# Side-chain replacements in a nanobody designed against 2-iminobutanoate/2-iminopropanoate deaminase

The target is 2-iminobutanoate/2-iminopropanoate deaminase from Atribacterota.

Target sequence: MDSIQVVVAGPKNVPYSGALYAGDFIYVSGQVPLDESKQVVGEDIETQTTFVLEKIETLLAKAGANLNHIVKTTVFLTDMKNFSKMNEAYGKKFKDIYPCRSCIEVGQLPAPVLIEIEAIAYFPKK

Starting nanobody, numbered sequentially along the chain: QVQLVESGGGLVQAGGSLRLSCAASGSISDVTFMGWYRQAPGKQRELVAAIFKSGSIYYADSVKGRFTLSRDNAKNTVYLQMNSLKPEDTAVYYCNVQTDDSYWGQGTQVTVSS

All structures and binding changes described here are computed predictions for each variant, not measurements.

## The binder's CDR2 loop

Step 1 makes Phe52Leu and Ser56Ala, both in CDR2. Neither original residue has assignable contacts, because the starting design has no reliably predicted position on the target. The pair is computed to be unfavorable. Shrinking these side chains leaves the placement uncertain, and the starting design remains the best design so far.

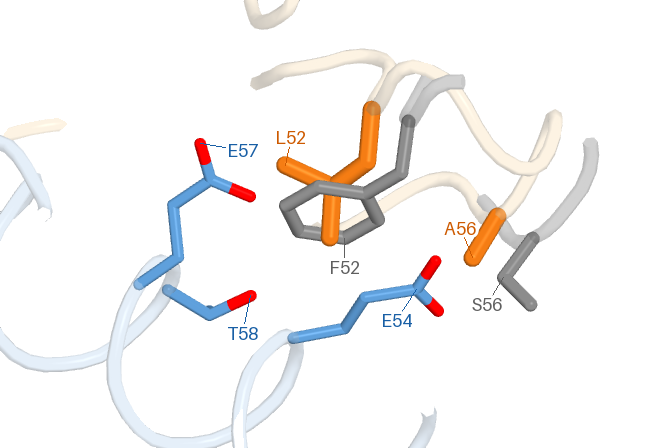
Phe52Leu and Ser56Ala with target Glu54, Glu57 and Thr58; in all close-ups, old side chains are gray, new ones orange and target residues blue. Here and below, any dashes link polar atoms that lie close in one sampled model; the text counts only contacts that most of the models share.

Step 2 enlarges the same aromatic residue with Phe52Trp and adds Ser102Thr in CDR3. The result is computed to be unfavorable, and the larger ring gains no dependable partner.

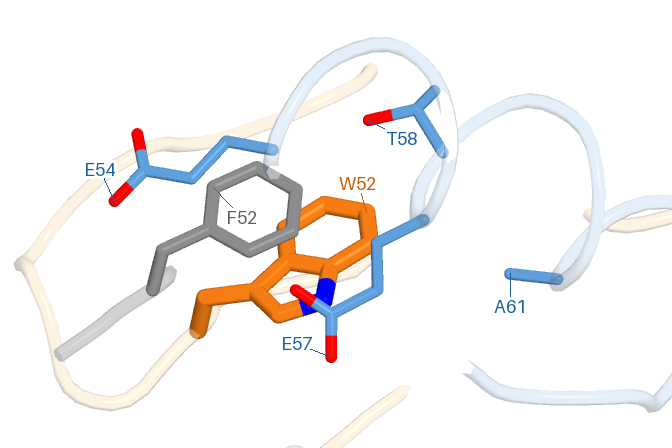
Phe52Trp with target Glu54, Glu57, Thr58 and Ala61.

Step 3 removes two CDR2 rings through Phe52Ile and Tyr58Arg. This combination of a branched hydrocarbon and a positive charge is computed to be unfavorable. The binding mode stays unresolved.

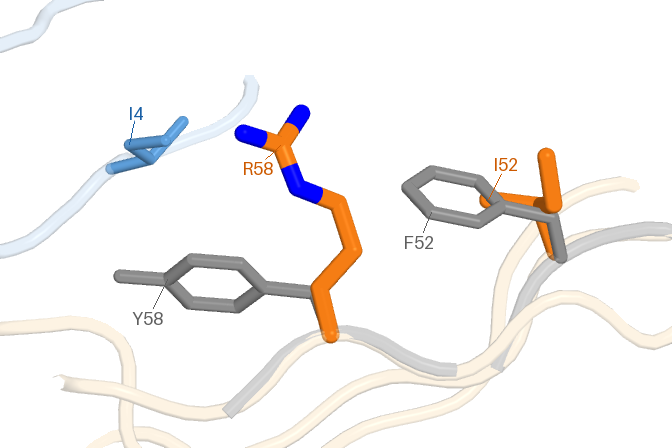
Tyr58Arg and Phe52Ile with target Ile4, the old binder laid onto the new pose.

## Positions across the three binding loops

In step 4, Gln98Asn shortens a CDR3 amide and Asp100Arg reverses a nearby charge. Together they are computed to be unfavorable, with no trustworthy contacts to explain why.

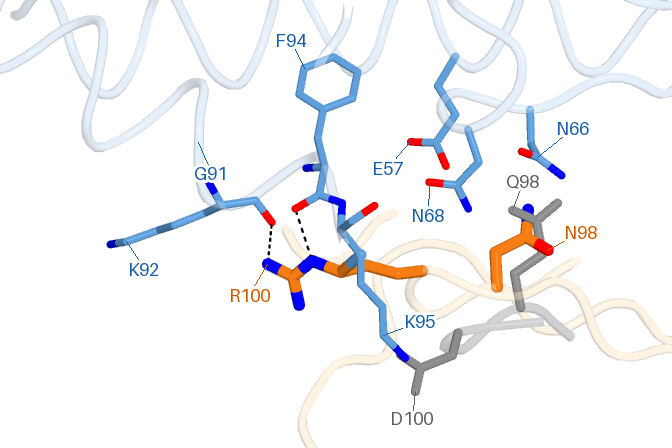
Asp100Arg and Gln98Asn with target residues including Asn66, Asn68 and Lys95.

Step 5 takes a ring out of CDR2 with Phe52Arg and puts one into CDR3 with Gln98Tyr. The exchange is computed to be unfavorable, and the nanobody still has no definite site.

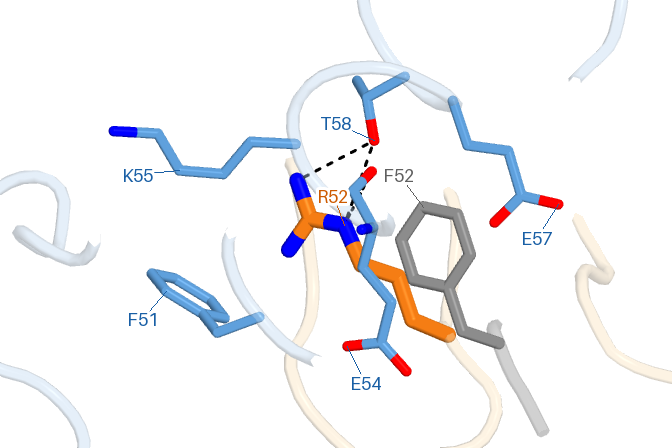
Phe52Arg with target Phe51, Glu54, Lys55, Glu57 and Thr58.

Ser54Gln and Tyr58Glu, in step 6, give CDR2 a longer polar side chain and a negative charge. They are computed to be unfavorable, again without a credible pose.

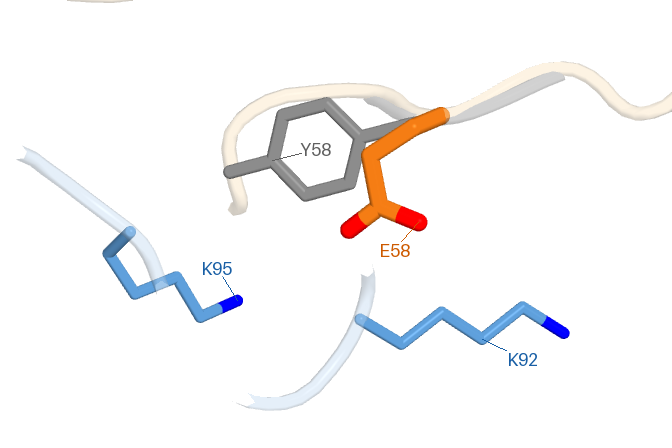
Tyr58Glu with target Lys92 and Lys95, the old binder laid onto the new pose.

Step 7 swaps two aromatics for small polar residues, using Phe33Asn in CDR1 and Tyr58Ser in CDR2. The effect is computed to be unfavorable. Lost packing surface could be responsible, but the placement is too uncertain to tell.

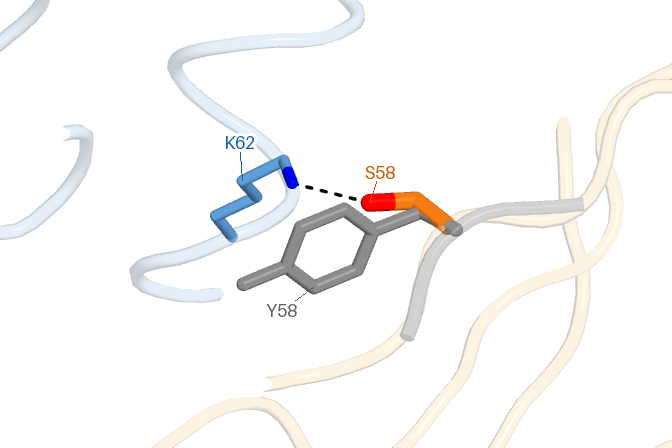
Tyr58Ser with target Lys62, the old binder laid onto the new pose.

Step 8 adds bulky rings through Ser56Tyr, Tyr58Trp and Asp100His. The trio is computed to be unfavorable, and the extra surface does not settle the nanobody anywhere.

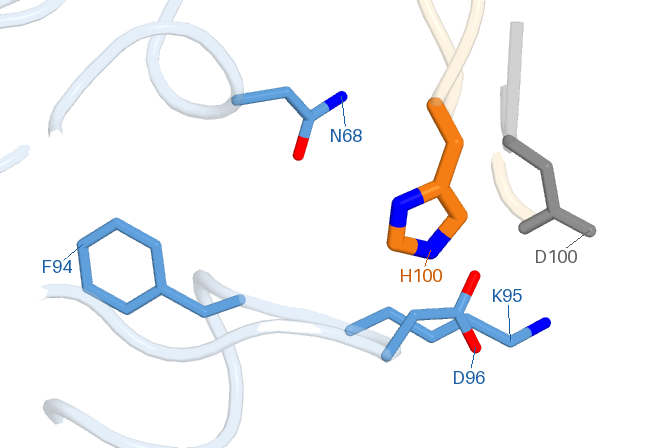
Asp100His with target Asn68, Phe94, Lys95 and Asp96.

Step 9 alters all three loops with Phe33Leu, Ser56Asp and Asp100Thr, in effect moving a negative charge from CDR3 to CDR2. This is computed to be unfavorable and yields no interpretable interface.

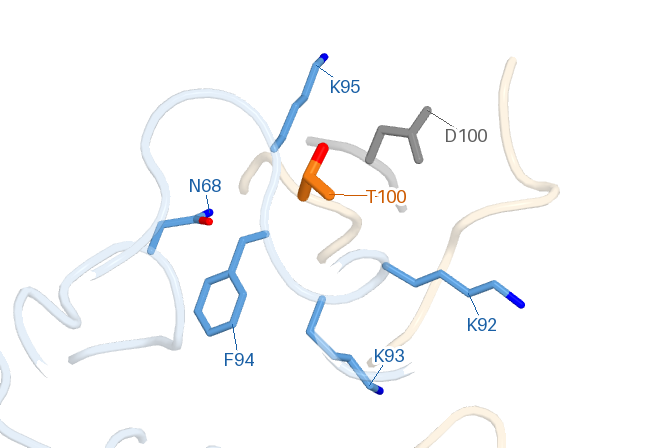
Asp100Thr with target residues including Asn68, Lys92 and Lys95, the old binder laid onto the new pose.

Step 10 shifts a charge between the same loops by another route, Tyr58Glu with Asp100Asn. These replacements are computed to be unfavorable, and the pose remains undetermined. None of the replacements to this point is carried forward.

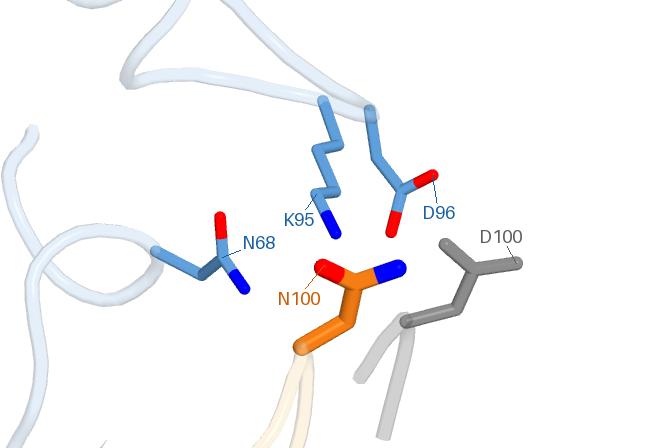
Asp100Asn with target Asn68, Lys95 and Asp96.

## CDR1 and its CDR2 and CDR3 partners

Step 11 changes adjacent CDR1 residues, neither with established contacts. Thr32Phe introduces a ring, and Phe33Tyr adds a hydroxyl to an existing one. The pair is computed to be strongly favorable and gives the best design so far.

The nanobody now has a well-defined predicted pose. Its Phe32 lies against target Asn66, Leu67, Asn68 and Lys95. Its Tyr33 rests on target Ala61 and Asn66 and forms a hydrogen bond to the backbone of Ala65. The two rings probably suit this stretch because flat faces can cover small side chains, amides and the hydrocarbon part of a lysine, while the hydroxyl can fix the register against the backbone. Because the replacements arrive together, neither can be credited alone.

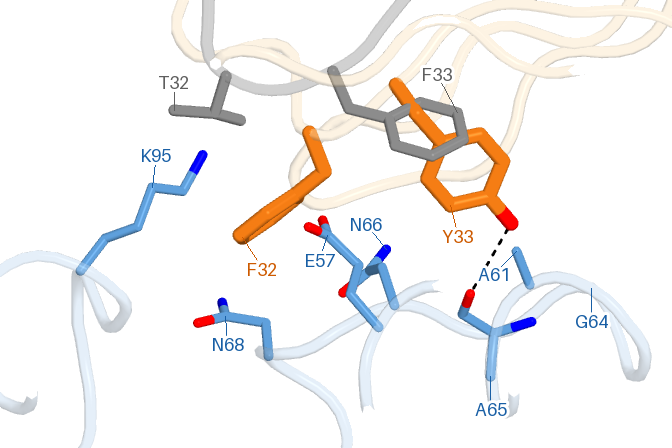
Phe33Tyr and Thr32Phe with target residues including Ala61, Ala65, Asn66, Asn68 and Lys95.

Step 12 applies Phe32Tyr, Ser54Tyr and Ser102Asp to that design. Beforehand, binder Phe32 covers target residues 66 to 68 and Lys95, binder Ser54 hydrogen-bonds to target Glu54, and binder Ser102 has no persistent contact. The set is computed to be strongly unfavorable and is discarded.

The defined pose disappears. A tyrosine may be too large to take over the short serine's hydrogen bond, or the added hydroxyl at position 32 may be hard to accommodate. The new charge at position 102 cannot be excluded as a cause either.

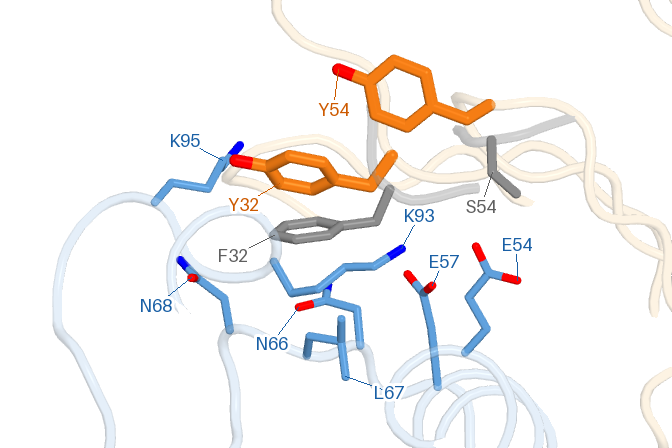
Phe32Tyr and Ser54Tyr with target residues including Glu54, Asn66, Leu67 and Lys95, the variant laid onto the earlier design's pose.

Step 13 combines Asp30Gly in CDR1 with Tyr58Arg in CDR2. Binder Asp30 lies against target Lys95 and hydrogen-bonds to it through its own backbone, while binder Tyr58 sits on the helix residues Thr58 and Lys62. The replacements are computed to be highly unfavorable, so the step 11 design stands.

The nanobody adopts a different pose, in which Gly30 has no lasting partner. Binder Arg58 now contacts target Pro112, Val113 and Leu114, with hydrogen bonds to Thr78 and the Val113 backbone. At the earlier site, arginine would bring a positive charge near target Lys62, and glycine would remove the side chain beside Lys95. Either could plausibly dislodge the binder, and the new hydrogen bonds evidently do not compensate.

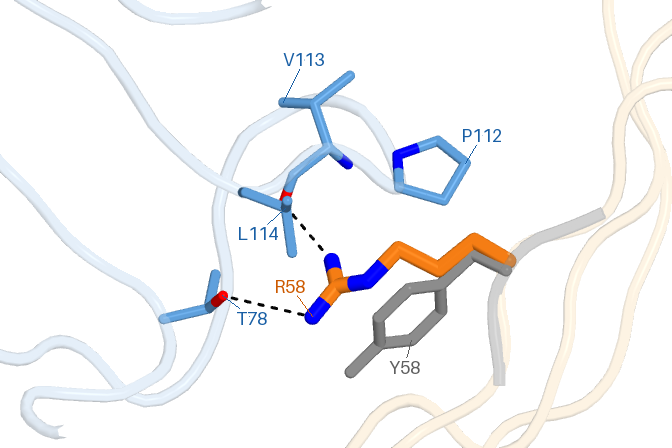
Tyr58Arg with target Thr78, Pro112, Val113 and Leu114, the old binder laid onto the new pose.

## The binder's CDR3 loop

Step 14 makes Gln98Asn and Ser102Ile. Binder Gln98 hydrogen-bonds to target Asn66 and the backbone of Gly64, whereas Ser102 has no regular partner. This pair is computed to be favorable, and the variant becomes the best design so far.

Binder Asn98 keeps both hydrogen bonds and also packs against target Asn66. Binder Ile102 reaches target Phe123, although Phe32 loses touch with target Leu67. The gain may come from a closer-fitting amide, from the new hydrophobic contact, or from both. Gln98Asn is also part of step 4, but with a different partner and without the CDR1 pair, so that step does not isolate its effect.

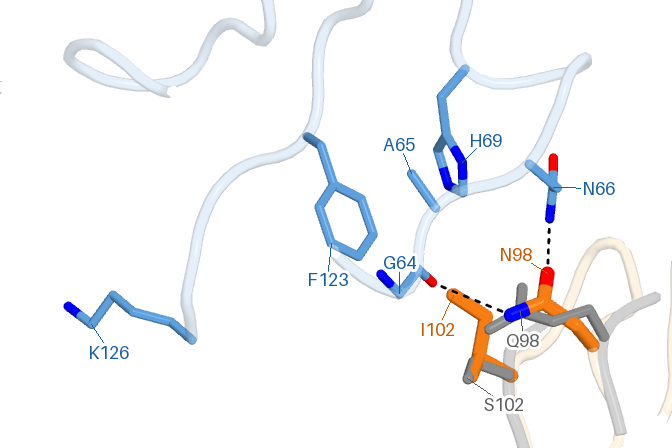
Gln98Asn and Ser102Ile with target residues including Gly64, Asn66 and Phe123.

Step 15 introduces Lys53Ser in CDR2, along with Thr99Ala and Asp100Leu in CDR3. Binder Lys53 makes no steady contact, and Thr99 hydrogen-bonds to target Asn66 through its backbone. Binder Asp100 has a hydrogen bond to target Asn68 and a salt bridge to Lys95, but it also lies near the like-charged Asp96. The three are computed to be favorable together, and all are kept in the best design so far.

Binder Ser53 stays out of contact, and Ala99 retains the backbone bond, which needs no particular side chain. Leu100 gives up the polar bonds and instead rests on target Asn68 and Asp96. In CDR1, Phe32 regains target Leu67 and Tyr33 adds packing against Ala65. Relief of charge repulsion and closer packing may outweigh the lost salt bridge, though the leucine is not tested alone. Removing this charge is evidently not sufficient in general, since steps 4, 8, 9 and 10 all do so without producing a settled pose.

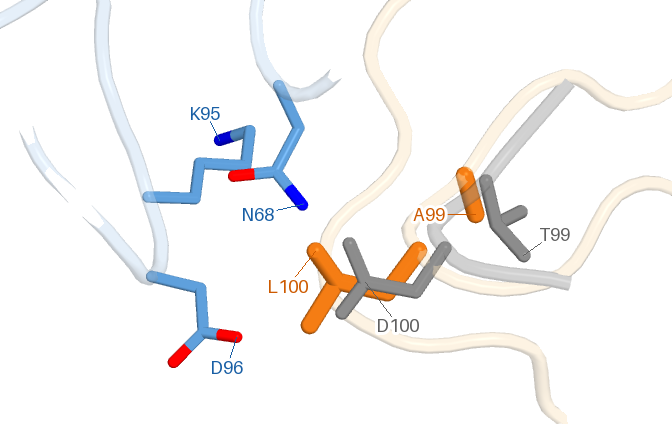
Asp100Leu and Thr99Ala with target Asn68, Lys95 and Asp96.

## The aromatic contacts of CDR1 and CDR2

Step 16 replaces two tyrosines through Tyr33Asp and Tyr58Asn. Binder Tyr33 covers target Ala61, Ala65 and Asn66 and bonds to the Ala65 backbone, while binder Tyr58 lies on target Thr58 and Lys62. The double replacement is computed to be strongly unfavorable and is dropped.

No reliable pose survives. Short polar side chains probably cannot supply the reach or surface of the rings, and aspartate would place a charge over two alanines. How the loss divides between the two positions is unknown.

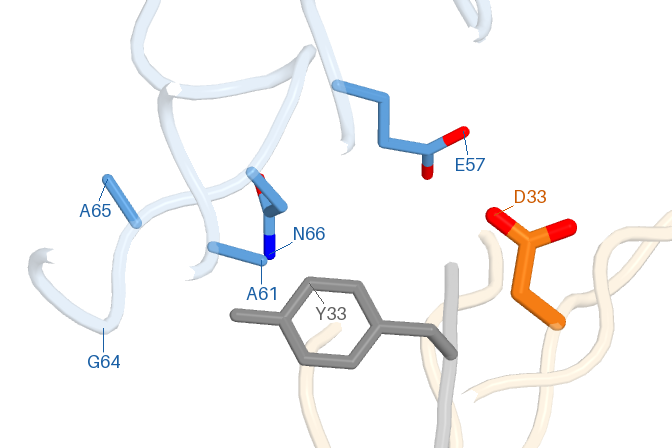
Tyr33Asp with target Glu57, Ala61, Gly64, Ala65 and Asn66.

Step 17 pairs Phe32Ser with Ala99Thr. Binder Phe32 spans target Asn66, Leu67, Asn68 and Lys95, and Ala99 contributes its backbone bond to Asn66. The change is computed to be unfavorable and is not retained.

Binder Ser32 touches only target Asn66, and Tyr33 loses its packing against Ala65. Thr99 preserves the backbone bond. The missing ring is the likelier cause, but the threonine may contribute, since Tyr33 packs against Ala65 only in the design that has Ala99.

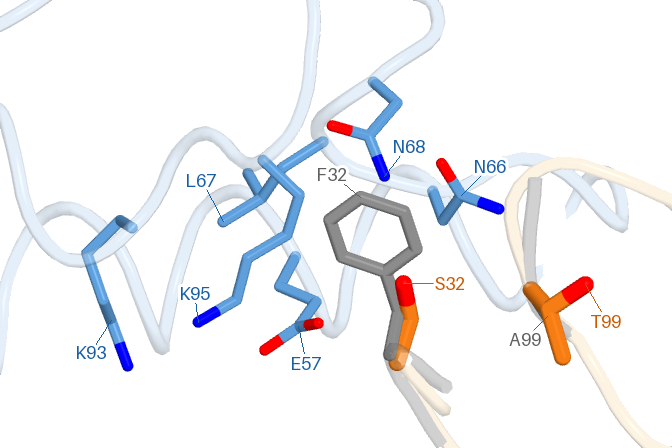
Phe32Ser and Ala99Thr with target residues including Asn66, Leu67, Asn68 and Lys95.

## The overall interface

The best design overall comes from step 15 and carries Thr32Phe, Phe33Tyr, Lys53Ser, Gln98Asn, Thr99Ala, Asp100Leu and Ser102Ile. Relative to the start, it is computed to be strongly favorable, with a confidently predicted interface.

Final sequence: QVQLVESGGGLVQAGGSLRLSCAASGSISDVFYMGWYRQAPGKQRELVAAIFSSGSIYYADSVKGRFTLSRDNAKNTVYLQMNSLKPEDTAVYYCNVNALDIYWGQGTQVTVSS

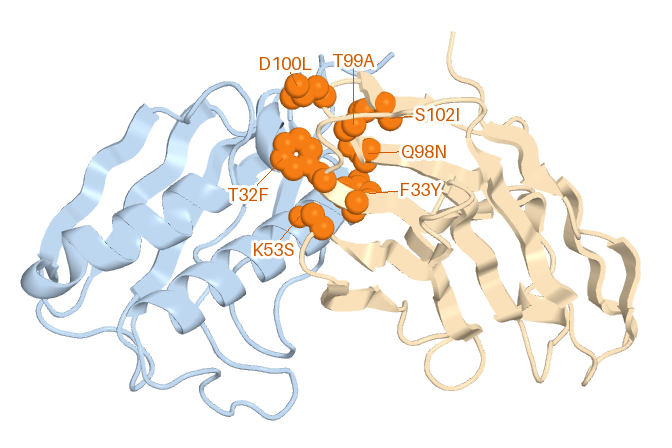
The whole final complex, with the target pale blue, the binder pale orange and side chains that differ from the start as orange spheres.

The predictions favor a binder that covers the target's helical surface from Glu54 to Lys62 and continues over Gly64 to Asn68. At the center, they favor aromatic side chains at binder positions 32 and 33: phenylalanine against target Asn66 to Asn68 and Lys95, and tyrosine reaching the Ala65 backbone. In CDR3, they favor a short amide at 98 for target Gly64 and Asn66, a small residue at 99, and hydrophobic side chains at 100 and 102, facing Asn68 and Asp96, and Phe123, respectively. These preferences all come from grouped replacements.

The modelled interface also uses residues unchanged from the start. Binder Phe52 and Tyr58 lie along the helix, Ser54 and Ser56 hydrogen-bond to target Glu54, and Asp30 rests against target Lys95. In the framework, Tyr37 bonds to the target's Ala61 backbone, Leu47 packs against Ala61 and Lys62, and Lys64 forms a salt bridge with target Glu36.

With the same caution about grouped replacements, the predictions argue against trading the rings at binder positions 32, 33 and 58 for small polar or charged residues, adding bulk at 54, or placing like charges beside target Lys62 and Asp96.